User: The target is a flagellar FlbD family protein from Eubacteriales.

Target sequence: MVDFEIRKGEDFMIRVTGMDKKRFMLNADHIEKIEEMPETIITLTNGKKYIVLESIEDVRNSVLEYKHKIFTYDI

Starting antibody Fv, numbered sequentially along each chain: VH: EVQLVQSGAEVKKPGSSVKVSCKASGYTFTSHEMHWVRQAPGQGLEWIGEIYPLSGKANYNQKFKDRATLTVDKSTSTAYMELSSLRSEDTAVYYCARMAIYYEPLTGLDIWGQGTLVTVSS VL: DIQMTQSPSSVSASVGDRVTITCKASQGIGNNLAWYQQKPGKSPKLLIYAGGILQSGVPSRFSDSGSGTDFTLTISSLQPEDFATYFCQQGVTLELTFGGGTKVEIK

Folding the sequences together gives this model.
Amino acid sequence: MVDFEIRKGEDFMIRVTGMDKKRFMLNADHIEKIEEMPETIITLTNGKKYIVLESIEDVRNSVLEYKHKIFTYDI
Amino acid sequence: EVQLVQSGAEVKKPGSSVKVSCKASGYTFTSHEMHWVRQAPGQGLEWIGEIYPLSGKANYNQKFKDRATLTVDKSTSTAYMELSSLRSEDTAVYYCARMAIYYEPLTGLDIWGQGTLVTVSS
Amino acid sequence: DIQMTQSPSSVSASVGDRVTITCKASQGIGNNLAWYQQKPGKSPKLLIYAGGILQSGVPSRFSDSGSGTDFTLTISSLQPEDFATYFCQQGVTLELTFGGGTKVEIK
């Protein structure tokens, strides 16, 4: 009950690294687009943009792993 | 079971290079960052860099940026760390270590290789 | 980058004692801290990360507390197999940094 709600909230995030070399979590459900120019730029649905050190391929993989966990994790 | 198995100990002369291998098994190799950490005798732990096995993208500690090269071979699930222009202060145990999966909120190196002793002496 | 300062550098304690190890970050790291145990001749072993999550197989006598800059690892009842060196690690920056270690000796 409590575990389900708390884990769900925390488990919906992906870890990325900003240009300031600090790691942070993004809500994967709020990603609108990802582009490389030449750095990876993640645009959220609210228009906020982040330049990250991870490649598009790695960010995409993080989102896929997160979605895979959602579909297989204790539902 | 999840394992990281590293290549054997090496003795090197100053100015040479070493390439340490780290073979992963028991998990999806491309789903976790691979990190490299060293420990000089009687010293603490020093981060060398990380590599994303899927893309091959690597990031380095600035101290090692000009001398370290991290690579992977996805077909064999093997990560490599090469350190060039070796000096006596590079004598250390070199570890590969797996980062917890991407969607974990915080960072932890949850599986470590057994370590590879690299000794640099004339 | 972020420096991690551990104290004490060593501690001698008896079986059954409560042992406390501290770790201080030079900047705020939230709760992005991990604790490792390293026995002589072995690689480090992850004990705790992410706000007190114990790794599988780690005894419940291990716990941590703290946030921001000041963190504590506690062994509630020291056992003979707990003889080891303990390291903290922050994961906020690209460069992972570790504390200098605390050697726990059983007496």

Advisor: The structures and the effects at the interface are all computed predictions, not measurements.

User: What does heavy P105L, in CDR-H3, do as a first step?

Advisor: It comes out far behind in the prediction, so the starting sequence remains the working design. Heavy P105 only grazes target M25, and with leucine the antibody cannot be placed reliably. The contacts don't explain this, though proline's ring may help shape the loop.

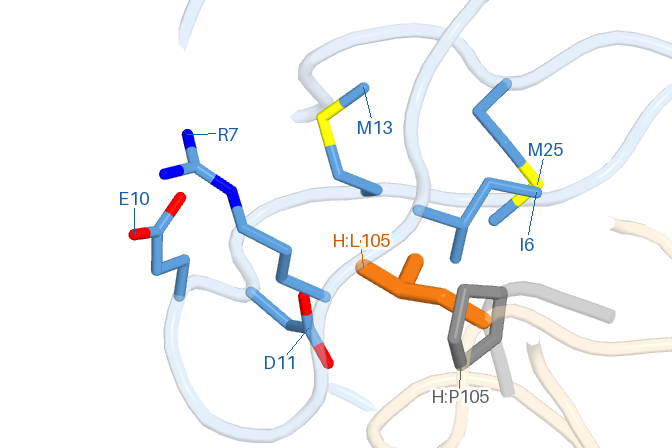
Heavy P105L, with the old side chain gray, the new one orange, and target residues, including M13 and M25, blue. Each close-up shows one of several predicted models, with close polar atoms joined by dashes; some don't hold up in repeat predictions, and the text doesn't count them.

User: And heavy A100T, in the same loop?

Advisor: This is predicted to be helpful and joins the working design. Alanine hydrogen-bonds to target R15 through its backbone alone, while threonine also uses its hydroxyl. Nearby, the heavy I101 backbone gains a bond to R15, and heavy P105 settles against target M25. A small polar side chain seems to suit the arginine.

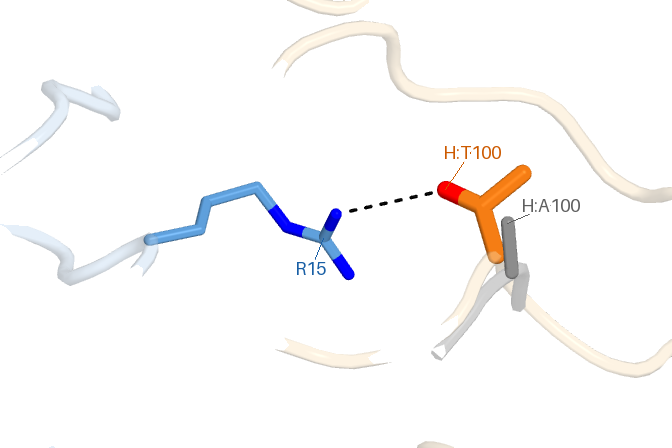
Heavy A100T beside target R15.

User: What about heavy T107V, further along CDR-H3?

Advisor: It comes out ahead in the prediction and is kept. Threonine lies against target R15, whereas valine lies against target R23. Replacing the hydroxyl with a methyl preserves the branched shape and may better match the hydrocarbon part of an arginine.

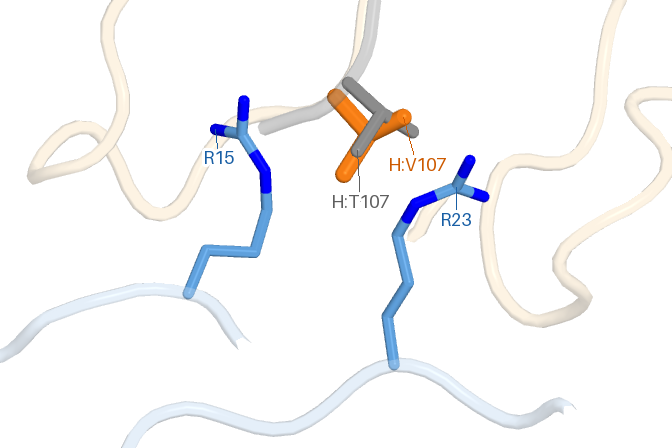
Heavy T107V with target R15 and R23.

User: How does heavy E104S fare in that loop?

Advisor: It is predicted to be harmless but no gain, and is not adopted at this step. Either residue bonds to target R15 through its backbone, which may be why the charge is dispensable. The heavy L106 backbone also gains a bond to R15, without evident benefit.

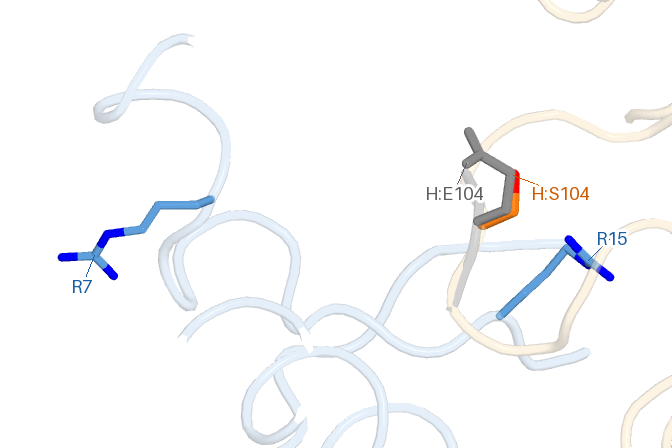
Heavy E104S with target R7 and R15.

User: What happens with heavy E33D, in CDR-H1?

Advisor: The prediction puts it behind, so glutamate stays. In the working design, heavy E33 only brushes target R15 and R23. The shorter aspartate makes no lasting contact, and heavy M99 stops resting on R15. Reach may matter here, since the charge is unchanged.

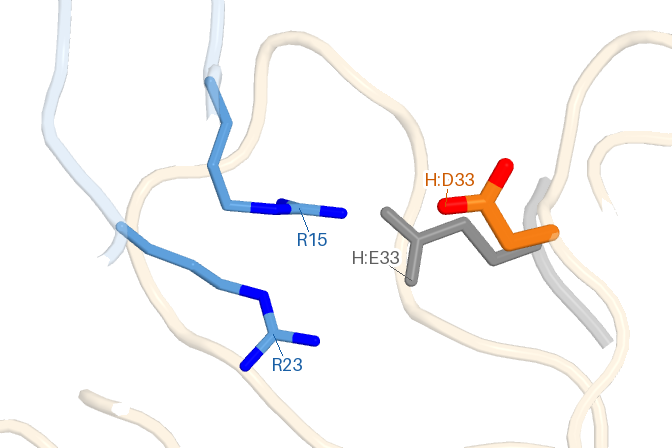
Heavy E33D with target R15 and R23.

User: Suppose heavy I101P and E104S are made together in CDR-H3?

Advisor: The pair comes out ahead in the prediction, and both are carried forward. Both positions keep their backbone bonds to target R15, and heavy L106 adds its own, as it did with E104S alone. Since that substitution was neutral, the gain probably comes from proline, by itself or with serine. It may stiffen the loop around R15.

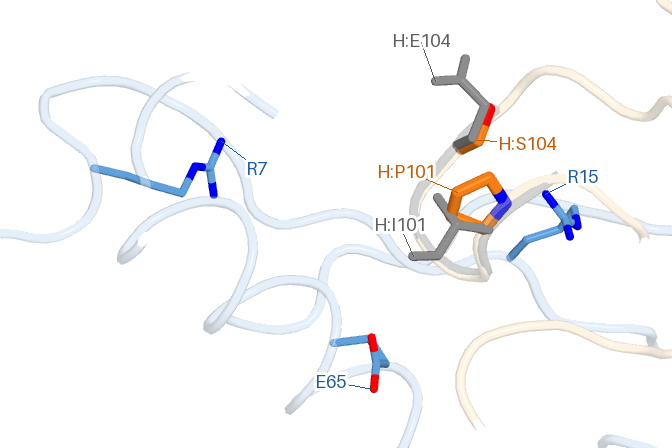
Heavy I101P and E104S with target R7, R15 and E65.

User: How about heavy L54Y, in CDR-H2?

Advisor: It is predicted to be harmful, and leucine remains. Tyrosine rests on the target helix at E57 and N61 just as leucine does, so the larger ring finds no new partner. Meanwhile, the salt bridge that heavy E33 makes to target R15 in the working design is lost, suggesting that the bulk disturbs the fit elsewhere.

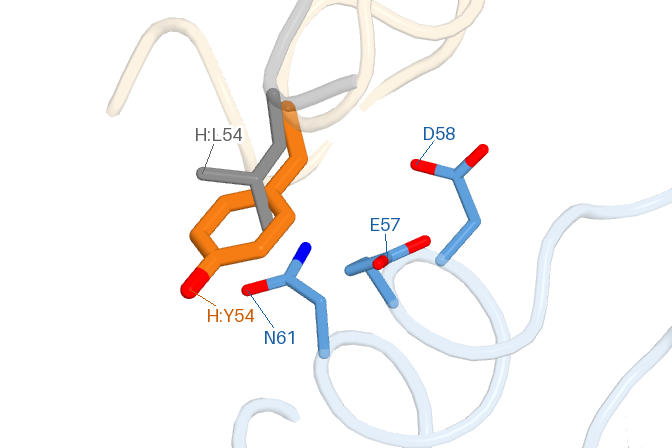
Heavy L54Y with target E57, D58 and N61.

User: Turning to CDR-L3, what does light G91D do?

Advisor: It falls far behind in the prediction and is dropped. Glycine's backbone hydrogen-bonds to target R23, but aspartate hardly meets that arginine despite its opposite charge. Heavy E33 switches its salt bridge from target R15 to R23, and R15 also loses heavy M99 and the heavy T100 hydroxyl bond. New packing of heavy P105 on target F4 and heavy V107 on R15 doesn't compensate. There may be too little room for this side chain.

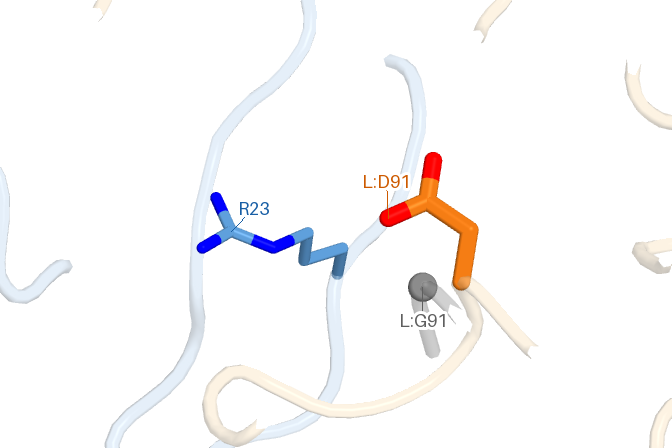
Light G91D beside target R23.

User: And light L94Q, in the same loop?

Advisor: The prediction has it level, so the working design is unchanged. Glutamine gives up leucine's packing against target K21 but retains the backbone bonds to target K21 and R23. The main chain appears to matter most here.

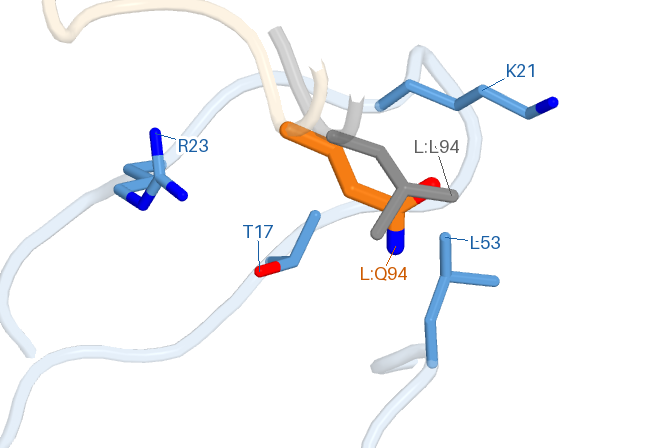
Light L94Q with target T17, K21, R23 and L53.

User: What about nearby light V92L?

Advisor: This substitution is predicted to be harmless, with no advantage, and is not kept. Leucine, like valine, leans on target K22 and pairs backbone to backbone with target R23. Its extra carbon brings no new contact.

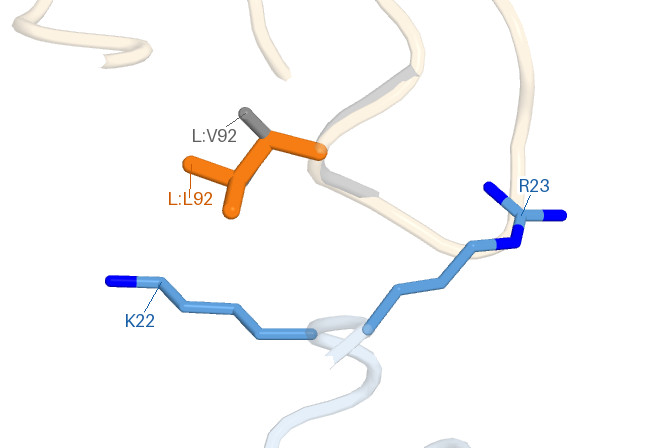
Light V92L with target K22 and R23.

User: And light V92I?

Advisor: It also comes out even in the prediction, and valine stays. Isoleucine loses the packing on target K22 while preserving the backbone bond to target R23. That bond is common to all three residues, which may explain their similar outcomes.

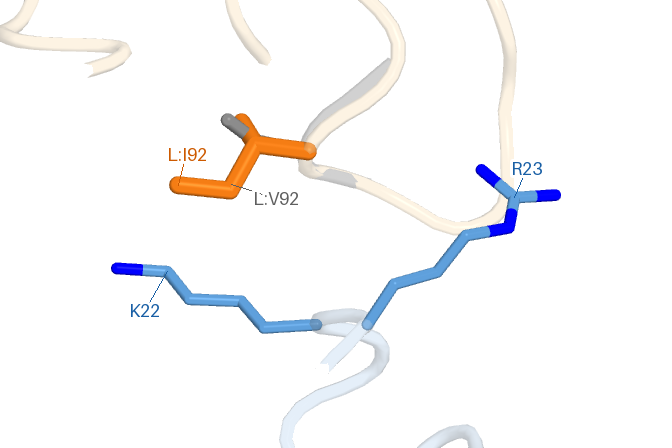
Light V92I with target K22 and R23.

User: What comes of combining heavy Y52P in CDR-H2 with light L94F?

Advisor: Together they are predicted to be very harmful, and neither is kept. Heavy Y52 hydrogen-bonds to target E54 and lies against E54 and D58, while proline retains only the D58 contact. The salt bridges from heavy E33 to target R15 and heavy E50 to target R23 disappear, heavy M99 leaves R15, and E33 ends up near the like-charged E54. Light F94 keeps leucine's contacts, so proline is the likelier cause, though this step doesn't isolate it.

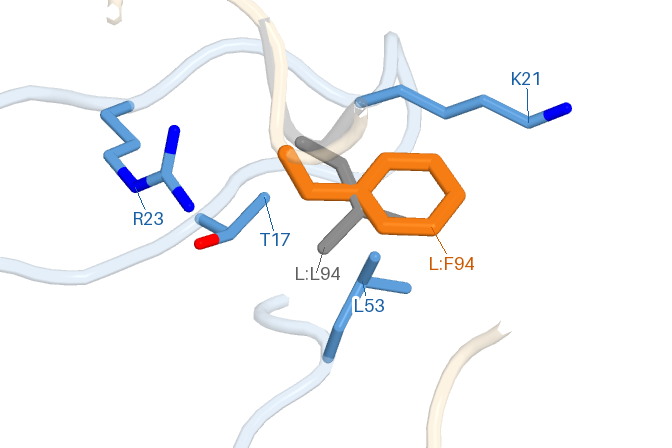
Light L94F with target T17, K21, R23 and L53.

User: How do heavy S31A in CDR-H1 and heavy S55G in CDR-H2 fare together?

Advisor: They come out behind in the prediction, so both serines stay. Heavy S31 hydrogen-bonds to target E65, which alanine merely rests against. Heavy S55 bonds to target D58, which glycine reaches through its backbone instead. Light L94 also gains contact with target T17. Hydroxyls seem to suit these helix acids, but the cost cannot be assigned to either substitution.

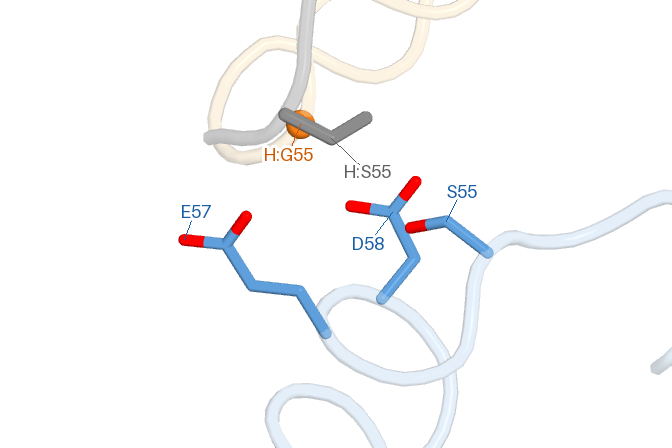
Heavy S55G with target S55, E57 and D58.

User: What does light L96R do in CDR-L3?

Advisor: The prediction places it far behind, and it is discarded. Leucine scarcely reaches target R23, whereas arginine presses against it, bringing positive charges together. Target R15 also loses heavy M99 packing, the heavy T100 hydroxyl bond and the heavy L106 backbone bond. Repulsion and crowding plausibly unsettle CDR-H3 as well.

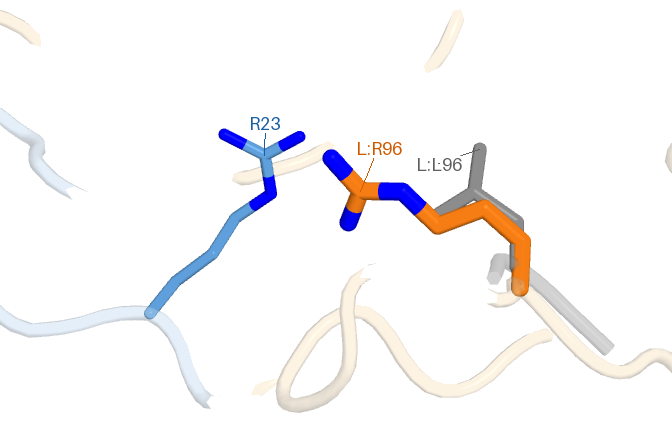
Light L96R beside target R23.

User: Back in CDR-H2, what about heavy L54N?

Advisor: It is predicted to be harmless but no improvement, so leucine is retained. Asparagine keeps the packing on target E57 and N61 and adds a hydrogen bond to E57, which may only repay the cost of displacing water. Set beside tyrosine, it suggests that size matters more than polarity here.

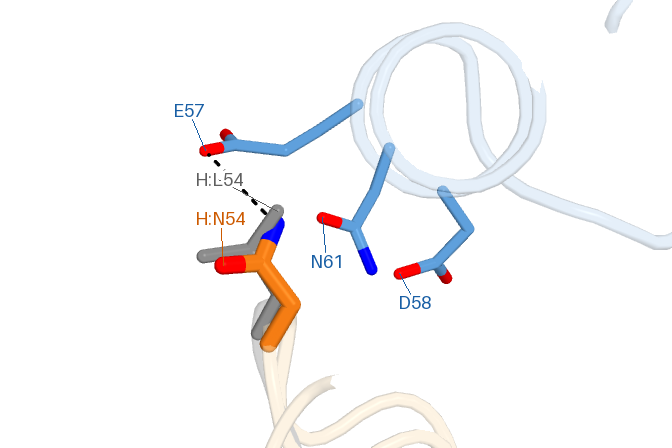
Heavy L54N with target E57, D58 and N61.

User: And heavy Y52E in CDR-H2 with heavy Y103F in CDR-H3?

Advisor: This pair lands far behind in the prediction, and both tyrosines remain. Heavy E52 loses tyrosine's hydrogen bond to target E54 and puts a negative charge beside target E54 and D58. Heavy E33 and E50 again lose their salt bridges, and E33 nears E54, although heavy V107 gains contact with target R15. Heavy F103 still lies along target E65, Y66 and K69. Repulsion at heavy 52 is the likelier explanation, but neither substitution is tested alone.

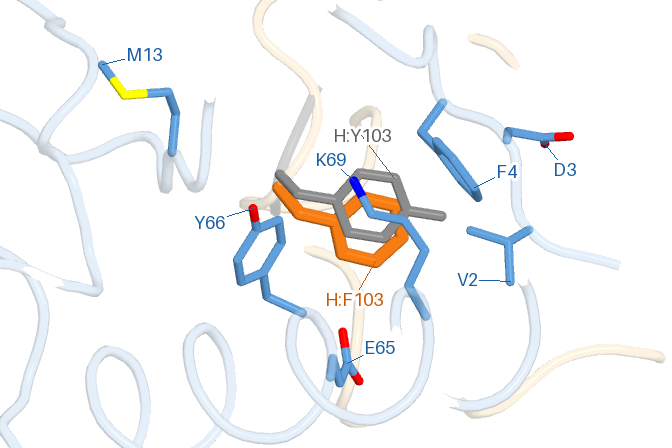
Heavy Y103F with target residues including E65, Y66 and K69.

User: What happens with heavy S31N, in CDR-H1?

Advisor: It is predicted to be harmful and is left out. Asparagine hydrogen-bonds to target N61 and only rests against target E65, serine's bonding partner. The alanine variant lost that same bond, which suggests that a short hydroxyl directed at E65 is preferred.

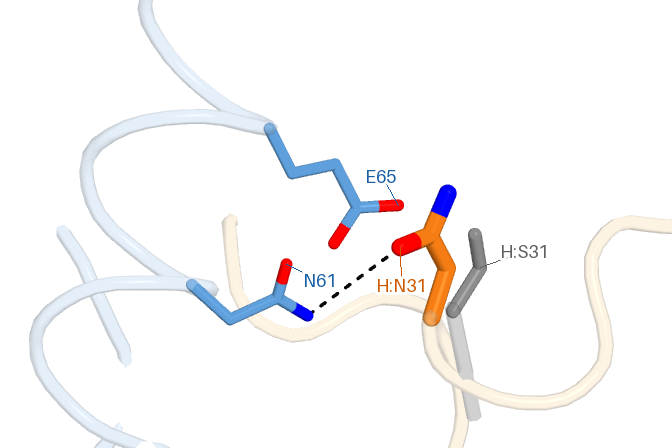
Heavy S31N with target N61 and E65.

User: Which design is best overall?

Advisor: The working design with heavy A100T, I101P, E104S and T107V, all in CDR-H3. It comes out far ahead of the start in the prediction, and its interface is modelled with confidence.

Final sequence: VH: EVQLVQSGAEVKKPGSSVKVSCKASGYTFTSHEMHWVRQAPGQGLEWIGEIYPLSGKANYNQKFKDRATLTVDKSTSTAYMELSSLRSEDTAVYYCARMTPYYSPLVGLDIWGQGTLVTVSS VL: DIQMTQSPSSVSASVGDRVTITCKASQGIGNNLAWYQQKPGKSPKLLIYAGGILQSGVPSRFSDSGSGTDFTLTISSLQPEDFATYFCQQGVTLELTFGGGTKVEIK

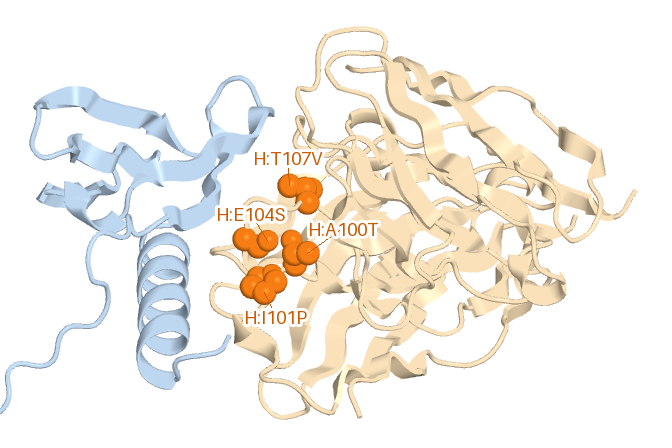
The whole final complex, with the target pale blue, the binder pale orange, and side chains that differ from the start as orange spheres.

User: So what does this target want from a binder?

Advisor: The predictions favor surrounding target R15 and R23 with backbone hydrogen bonds, supported by glutamates at heavy 33 and 50. Around R15, they favor a CDR-H3 with a small hydroxyl side chain at heavy 100, proline at 101 alongside serine at 104, and proline kept at 105. Around R23, they favor valine at heavy 107 and glycine at light 91. Light 92 and 94 seem to work mainly through their backbones and tolerate the single substitutions tried.

On the target's acidic helix and the loop before it, the predictions favor hydroxyls: heavy S31 for target E65 and, judging only from paired substitutions, heavy Y52 for target E54 and heavy S55 for target D58. An aromatic ring at heavy 103 covers target E65, Y66 and K69, and heavy 54 suits a medium-sized side chain, polar or not.

They disfavor a positive charge at light 96, aspartate at light 91 or heavy 33, leucine at heavy 105, a bulky ring at heavy 54, and probably an acid or proline at heavy 52.